# Antibody Fv variants against a plasmid stabilization system protein

The target is a plasmid stabilization system protein from Adhaeretor mobilis.

Target sequence: MNWYLARDDEVSKRFAYAVDDAMNRILDNPDRFPLVCGNFRGCRITKFPYQIIYRFGKDFLRIQAVAHLSRRLGYWKKRR

Starting Fv, numbered sequentially along each chain: VH: EVQLQQSGPELVKPGASVKVSCKASGYTITDSVMYWVKQNHGESLEWIAYINAKRRILFYNQKFQGKATVTLDKSSSTAFMHLNSLTSEDSAVYYCARFDKGFDFWGQGTLVTVSA VL: QAVVTQESALTTSPGETVTLTCRSSTGAVTGALDVNWVQEKPDHLFSGLIGVKNKRLPGVPARFSGSLTGDKAVLTITGAQTEDEAIYFCALRFPFGAVFGGGTKLTVL

Modelled complex:
């Protein structure tokens, strides 16, 4: 996540917009995206090598991580 | 007039849990973003959680995943933060803060002291 | 993760103009969604000063202004007053979350 936010003002703004777009797609249909590990799903951030890792809660959609696609699956699970 | 009123100070033993409340008045709690923030040793600030109640989005700082759990009771206009398995590292002042075009209103802080 | 750096302490006098700076360890502060400024007075009394687009929040005195200069954010207090003695934090917001600076203790003598 912070790789793009640290490097270039214009790239950082495009990344922030792409993250918001991905969040809107998740909220429109939370079941739409594939399971990537256990009960966590992944939504690819358009044009960036990142995905939003999330799961459903009773009252809230919980964002677990914004993970780089080359990272090991599940590295974001060390805390519940 | 907007106010965020937090629960009082907590003195607890290691391994215990604590639940901090943050009651919002003067606005609709679901209309704004709320942050939970930890102030370490009266100095540095760390964000704990981001809650957008209108969009029903909850995001934790990875450092606090598994430590903190945030919930919202719309009917009482109150947010809660539960801290589990407390250690001396969790001793701090904890704040709720509204974000509406800025961090415009803050709770008065809740001192949590974890003592053997 | 980004580290946000501020001066640890500054001293000024009533009537003087003072500037506080806010830098990101990983690049320009303009990479964040916005830069925010908050004031902490004794005991643990936090209030917002500057928000999105460097706008003063309602009720904040006109002597406070926020700006971006080069790679950093700047809080300017034009004509400091004794009640401005406080700790000032900047916060860089990202799509989810915020990173706070270490705070600047301003002394007004």
């Amino acid at each position: 996540m912070n790789w793009y936010l640290a490097r270039d003002d214009e790239v950082s703004k495009r990344f922030a917009y792409a993250v918001d777009d991905a969040m809107n797609r998740i909220l429109d249909n939370p079941d739409r995206f594939p399971l990537v590990c256990g009960n966590f799903r992944g939504c690819r951030i358009t044009k960036f090598p990142y995905q939003i890792i999330y799961r459903f809660g009773k009252d809230f959609l919980r964002i677990q991580a914004v993970a780089h696609l080359s990272r090991r699956l599940g590295y974001w699970k060390k805390r519940r | 007039e907007v106010q965020l009123q937090q629960s009082g100070p907590e003195l607890v033993k290691p391994g215990a849990s604590v639940k901090v409340s943050c009651k919002a008045s003067g606005y609709t709690i679901t209309d704004s973003v709320m942050y939970w923030v930890k102030q370490n040793h009266g100095e540095s600030l760390e964000w704990i959680a981001y809650i957008n109640a209108k969009r029903r989005i909850l995001f934790y700082n990875q450092k606090f995943q598994g430590k903190a759990t945030v919930t919202l009771d719309k009917s009482s206009s109150t947010a809660f933060m539960h801290l589990n398995s407390l250690t001396s590292e969790d001793s701090a002042v904890y704040y709720c803060a509204r974000f509406d075009k800025g961090f415009d209103f803050w709770g008065q802080g809740t001192l949590v002291t974890v003592s053997a | 993760q980004a580290v946000v750096t501020q001066e640890s302490a500054l001293t000024t006098s009533p009537g003087e103009t003072v500037t506080l700076t806010c830098r990101s360890s990983t690049g320009a502060v303009t990479g964040a969604l916005d830069v925010n400024w908050v004031q902490e007075k004794p005991d643990h009394l936090f209030s917002g000063l500057i928000g999105v687009k460097n706008k003063r929040l309602p009720g904040v005195p006109a002597r406070f202004s926020g700006s971006l200069t080069g790679d950093k954010a700047v809080l300017t207090i034009t004509g400091a007053q004794t009640e401005d003695e406080a700790i000032y934090f900047c916060a860089l917001r990202f799509p989810f979350g915020a990173v706070f600076g270490g705070g600047t203790k301003l002394t007004v003598l």

All structures and binding outcomes here are computed, and none has been measured.

## 1. VH Arg55 to Val

The mutation VH Arg55 to Val, in CDR-H2, is classified as affinity-reducing by prediction. Arginine forms a salt bridge with target Asp20, hydrogen-bonds to Asn24 and rests against Leu27. Valine offers neither charge nor reach, which may explain why no reliable complex emerges.

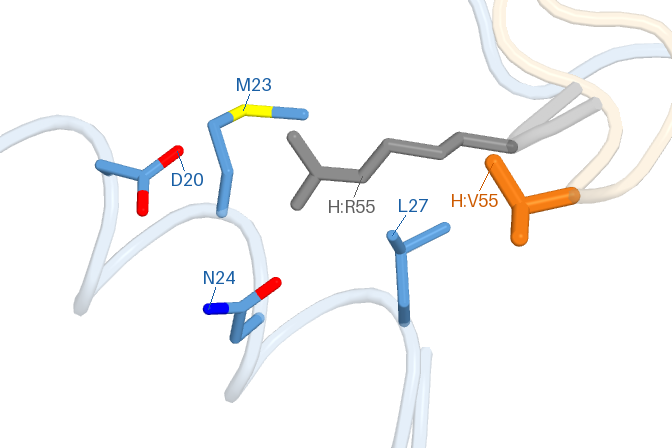
VH Arg55 (gray) to Val (orange), with target Asp20, Met23, Asn24 and Leu27 (blue). The close-ups each come from a single predicted structure, whose polar contacts are dashed; the description keeps to bonds found in a majority of the models.

## 2. VH Arg55 to Phe

The VH Arg55 to Phe variant is predicted to bind less strongly. Its placement is also uncertain. Since both small and large hydrophobic replacements lose, arginine's polar bonds to the target helix appear to matter more than bulk.

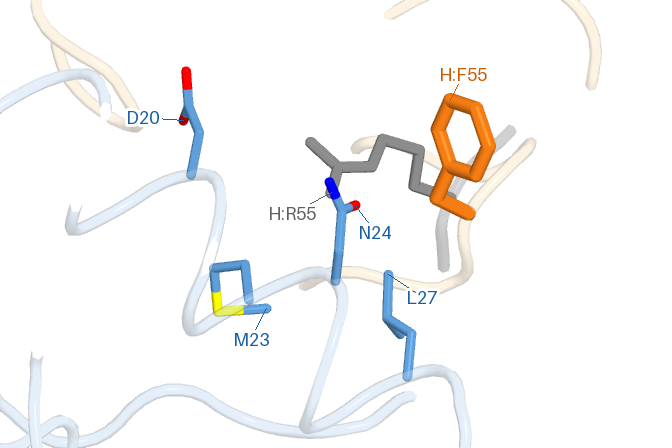
VH Arg55 to Phe, with target Asp20, Met23, Asn24 and Leu27.

## 3. VL Gly31 to Ser

With VL Gly31 to Ser, in CDR-L1, the binder is predicted to hold the target just as firmly. Glycine only grazes target Leu5, Asp9 and Ser12, whereas serine hydrogen-bonds to Asp9. The bond may merely replace one to water, and glycine is retained.

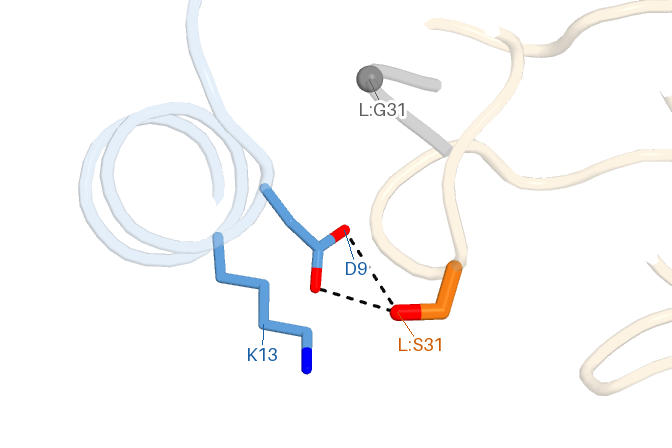
VL Gly31 to Ser near target Asp9 and Lys13, with the old binder overlaid on the new pose.

## 4. VL Thr26 to Tyr

If VL Thr26 to Tyr is tested, it should come out level with the running best. Threonine in this CDR-L1 position lies against target Ala6, which tyrosine only brushes. That contact seems to contribute little, and threonine stays.

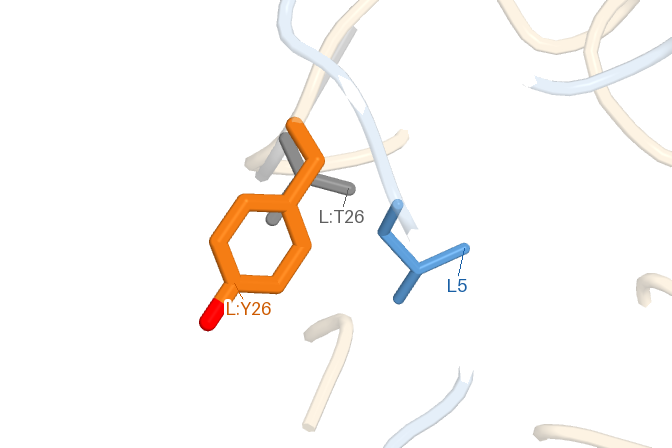
VL Thr26 to Tyr near target Leu5, with the old binder overlaid on the new pose.

## 5. VH Ile57 to Phe

The predicted classification of VH Ile57 to Phe, in CDR-H2, is affinity-enhancing. Isoleucine contacts Met23 and Leu27 on a target helix, and phenylalanine keeps both while reaching Leu61 on the neighboring strand. The ring plausibly fills the hydrophobic space between them. VH Gln62 and Gly66 also gain contacts with target Arg79. This variant becomes the running best.

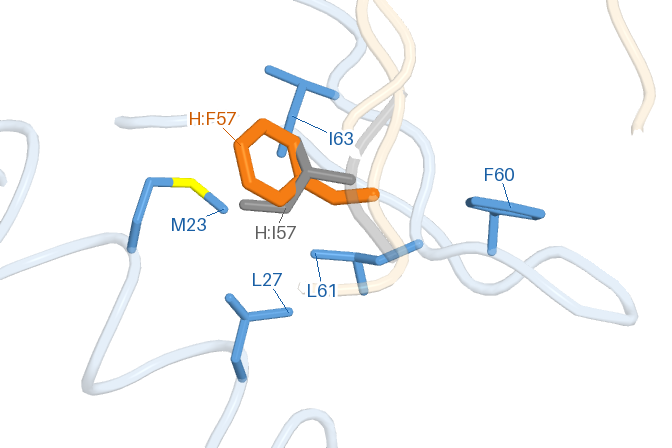
VH Ile57 to Phe, with target Met23, Leu27, Phe60, Leu61 and Ile63.

## 6. VH Phe57 to Leu

The VH Phe57 to Leu variant is expected to bind less strongly. The ring spans target Met23, Leu27 and Leu61, while leucine yields no dependable binding geometry. Hydrophobicity alone seems insufficient here.

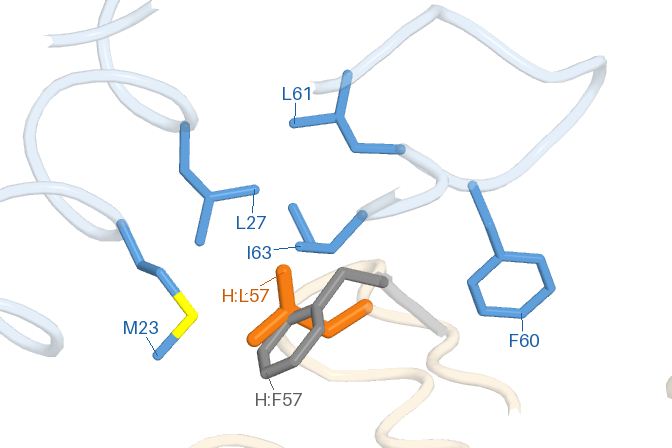
VH Phe57 to Leu, with target Met23, Leu27, Phe60, Leu61 and Ile63.

## 7. VH Leu58 to Phe

With VH Leu58 to Phe, in CDR-H2, the binder is expected to hold the target about as firmly. Both residues touch target Phe60 and make backbone hydrogen bonds with Leu61 and Ile63. The binder shifts, losing contacts from this position to target Arg62 and from VH Gln62 to target Arg79. The preserved backbone pairing may explain the tolerance. Leucine is kept.

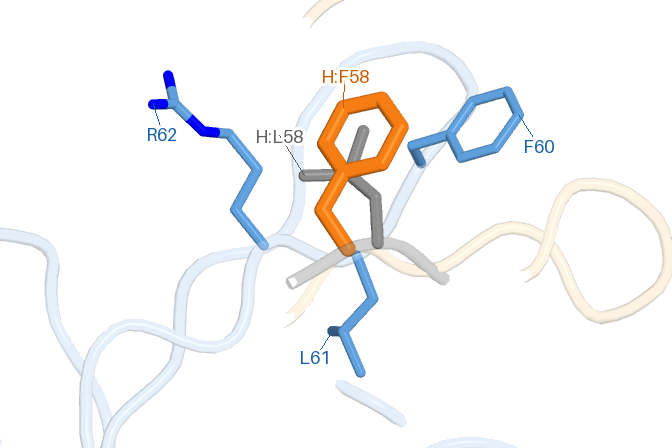
VH Leu58 to Phe, with target Phe60, Leu61 and Arg62.

## 8. VL Phe96 to Trp

If VL Phe96 to Trp is tested, it should come out far ahead of the running best. In CDR-L3, phenylalanine contacts target Val19, Met23 and Val66, whereas tryptophan lies along Phe15, Ala16 and Val19. The larger ring probably covers this hydrophobic helix face better. The other chain may contribute too, as VH Arg55 gains a salt bridge with target Asp28 and VH Phe57 reaches target Ile63. Tryptophan is carried forward.

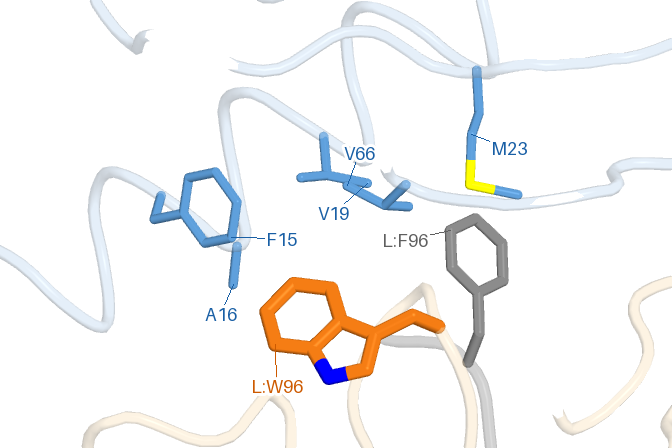
VL Phe96 to Trp, with target Phe15, Ala16, Val19, Met23 and Val66.

## 9. VH Arg56 to Leu

VH Arg56 to Leu, in CDR-H2, is predicted to be affinity-reducing. Leucine preserves the contact with target Phe60 and the backbone pairing with Leu61. It cannot donate arginine's hydrogen bond to the backbone of target Asp59, the likely source of the loss.

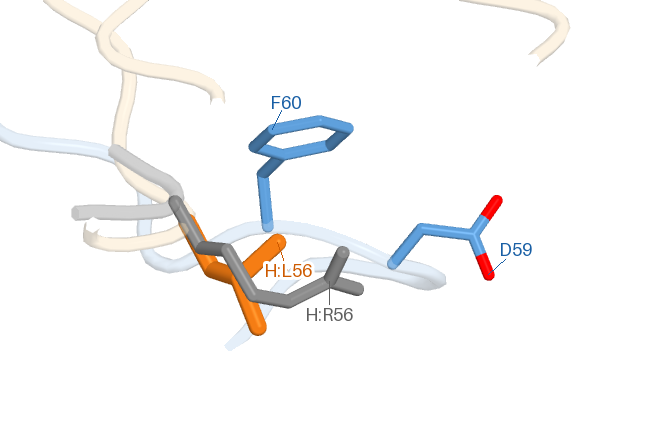
VH Arg56 to Leu, with target Asp59 and Phe60.

## 10. VL Thr30 to Asp

The VL Thr30 to Asp variant is predicted to bind much less strongly. The backbone of this CDR-L1 threonine hydrogen-bonds to target Lys13, while aspartate instead places a negative charge beside target Asp9. Repulsion is the likely cause, and the salt bridge from VH Arg55 to target Asp28 also disappears.

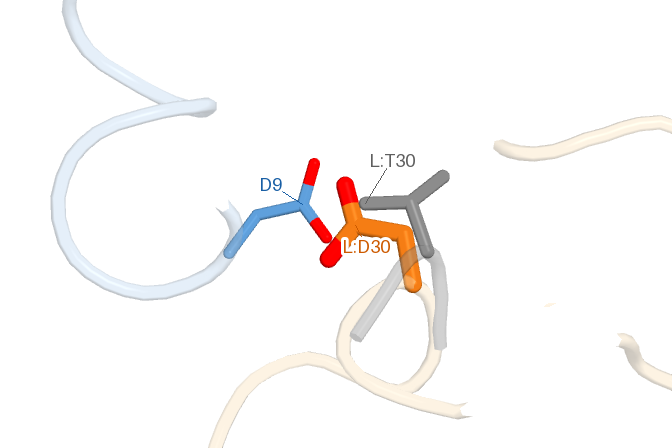
VL Thr30 to Asp, with target Asp9.

## 11. VH Phe59 to Pro

With VH Phe59 to Pro, in CDR-H2, the binder is predicted to hold the target far less firmly. Phenylalanine sits against Ile63 and Val66 on the target strand, and the proline variant has no well-defined placement. Besides removing the aromatic ring, proline may distort the backbone pairing of adjacent VH Leu58.

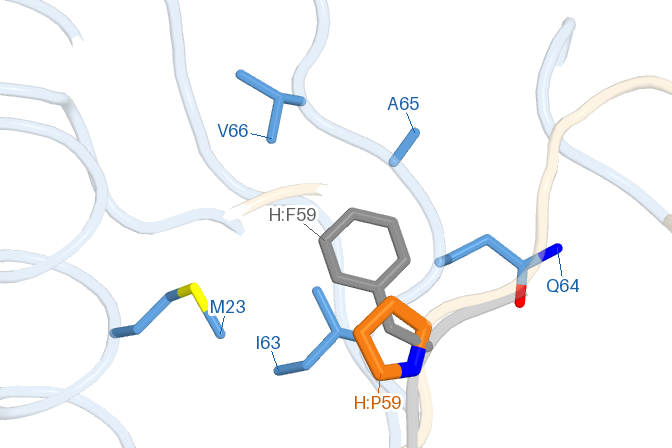
VH Phe59 to Pro, overlaid on the earlier design's pose, with target Met23, Ile63, Gln64, Ala65 and Val66.

## 12. VL Pro95 to Met

If VL Pro95 to Met is tested, it should come out ahead of the running best. Proline, in CDR-L3, touches target Ala16, Val19 and Asp20, while methionine reaches the wholly nonpolar set of Met1, Phe15 and Val19. The binder repositions, bringing VL Phe94 onto target Trp3 and Leu5 and letting the VL Ala32 backbone bond to target Asp9. These gains apparently outweigh lost VH contacts with target Asp28, Ile63 and Val66. Methionine joins the running best.

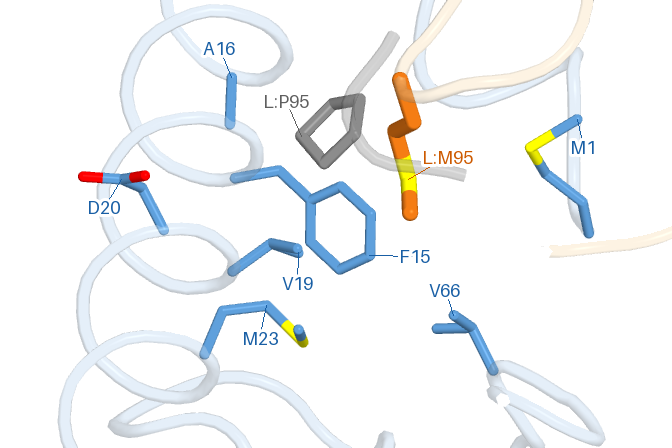
VL Pro95 to Met, with target Met1, Phe15, Ala16, Val19, Asp20 and Met23.

## 13. VH Phe57 to Tyr

VH Phe57 to Tyr is classified as affinity-neutral by prediction. Phenylalanine now contacts target Met23 and Leu61, and tyrosine keeps both and adds Leu27. The shared ring appears to be what counts, with no evident benefit from the hydroxyl. Phenylalanine remains.

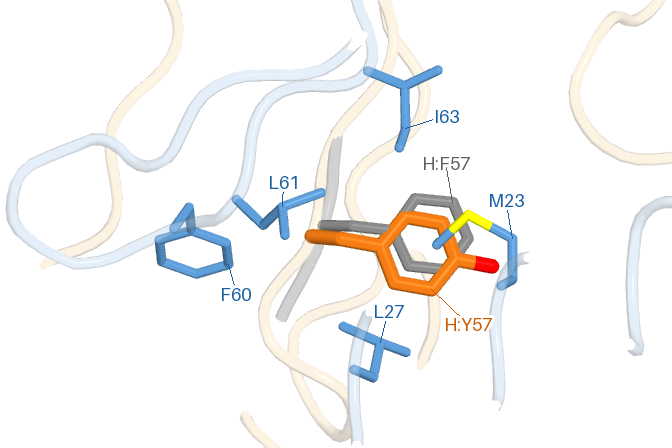
VH Phe57 to Tyr, with target Met23, Leu27, Phe60, Leu61 and Ile63.

## 14. VL Arg93 to His

The VL Arg93 to His variant is expected to bind much less strongly. This CDR-L3 arginine only skims target Trp3, and histidine makes no persistent contact, so direct interactions explain little. The binder moves and gains some contacts, but VL Phe94 leaves target Trp3 and VL Met95 leaves target Phe15. Arginine may help position the loop.

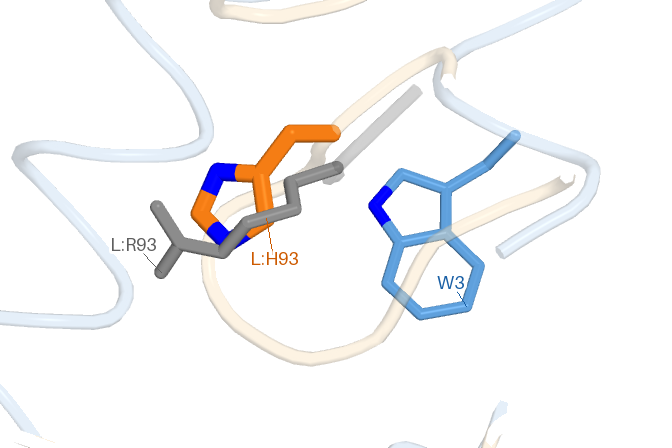
VL Arg93 to His, with target Trp3.

## 15. VH Leu58 to His

With VH Leu58 to His, the binder is expected to hold the target less firmly. Histidine retains the backbone pairing and the contact with target Arg62 but loses Phe60, which both leucine and phenylalanine touch. This suggests a preference for a nonpolar side chain. The bond from VL Ala32 to target Asp9 is also lost.

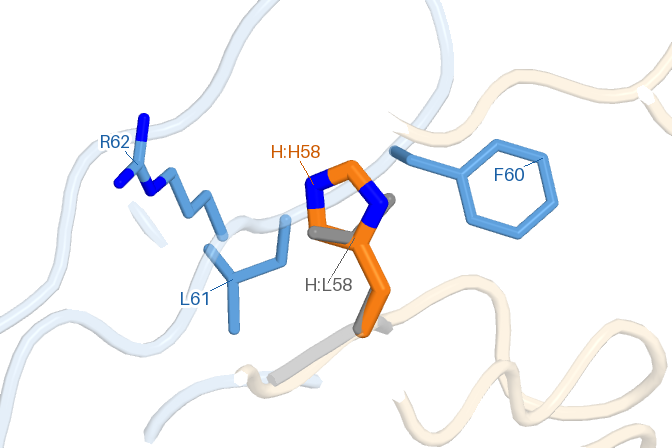
VH Leu58 to His, with target Phe60, Leu61 and Arg62.

## 16. VH Phe57 to Ile

If VH Phe57 to Ile is tested, it should come out far behind the running best. The restored isoleucine touches target Met23 and Leu27 but gives up Leu61, and VL Met95 loses target Phe15. As with leucine, an aliphatic side chain seems a poor substitute for the ring.

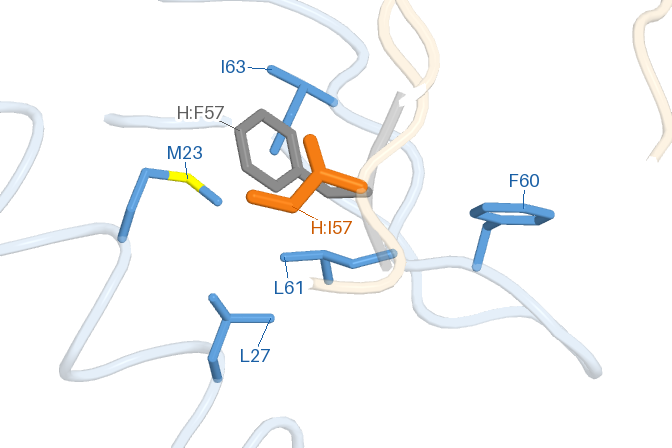
VH Phe57 to Ile, with target Met23, Leu27, Phe60, Leu61 and Ile63.

## 17. VH Asn52 to Gly

VH Asn52 to Gly, in CDR-H2, is predicted to be strongly affinity-reducing. Asparagine has only marginal contact with target Phe60, yet the glycine variant gives no reliable complex. The contacts do not explain this, although glycine may loosen the loop.

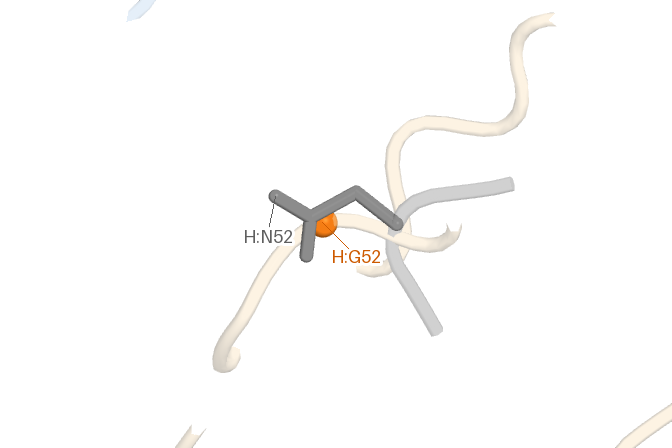
VH Asn52 to Gly, with no target residue close enough to be drawn.

## Final design and target preferences

The overall best is variant 12, which combines VH Ile57 to Phe, VL Phe96 to Trp and VL Pro95 to Met. It is predicted to bind far more strongly than the starting Fv, with a confidently modelled interface.

Final sequence: VH: EVQLQQSGPELVKPGASVKVSCKASGYTITDSVMYWVKQNHGESLEWIAYINAKRRFLFYNQKFQGKATVTLDKSSSTAFMHLNSLTSEDSAVYYCARFDKGFDFWGQGTLVTVSA VL: QAVVTQESALTTSPGETVTLTCRSSTGAVTGALDVNWVQEKPDHLFSGLIGVKNKRLPGVPARFSGSLTGDKAVLTITGAQTEDEAIYFCALRFMWGAVFGGGTKLTVL

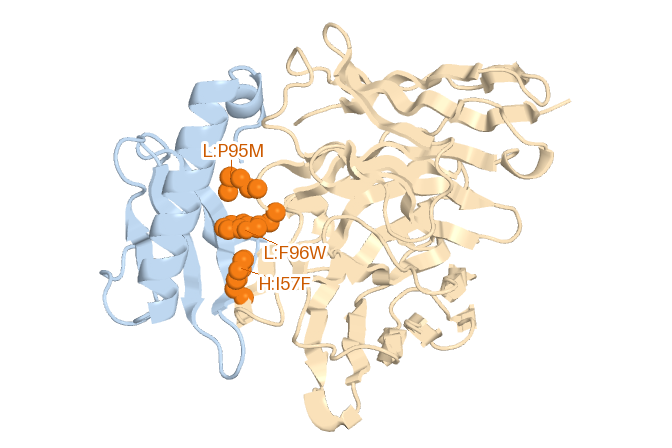
The final complex, with the target in pale blue, the binder in pale orange and the side chains that differ from the start as orange spheres.

The predictions favor large hydrophobic side chains across the target's helices and strand. An aromatic ring at VH 57 spans target Met23 and Leu61, and VH Phe59 covers Ile63. In the final complex, VL Trp96 contacts target Val19, Met23 and Ile63, VL Met95 reaches Met1, Phe15 and Val19, and VL Phe94 meets Trp3, Leu5, Ala6 and Phe15.

They also favor CDR-H2 backbone pairing with target Leu61 and Ile63, with a nonpolar residue at VH 58 against Phe60. Arginine is preferred at VH 55, facing target Asp20 and Asn24, and at VH 56, bonding to the Asp59 backbone.

The predictions disfavor hydrophobic replacements for these arginines, leucine or isoleucine at VH 57, histidine at VH 58, proline at VH 59 and a negative charge near target Asp9. They also favor keeping VH Asn52 and VL Arg93, despite how little either touches the target.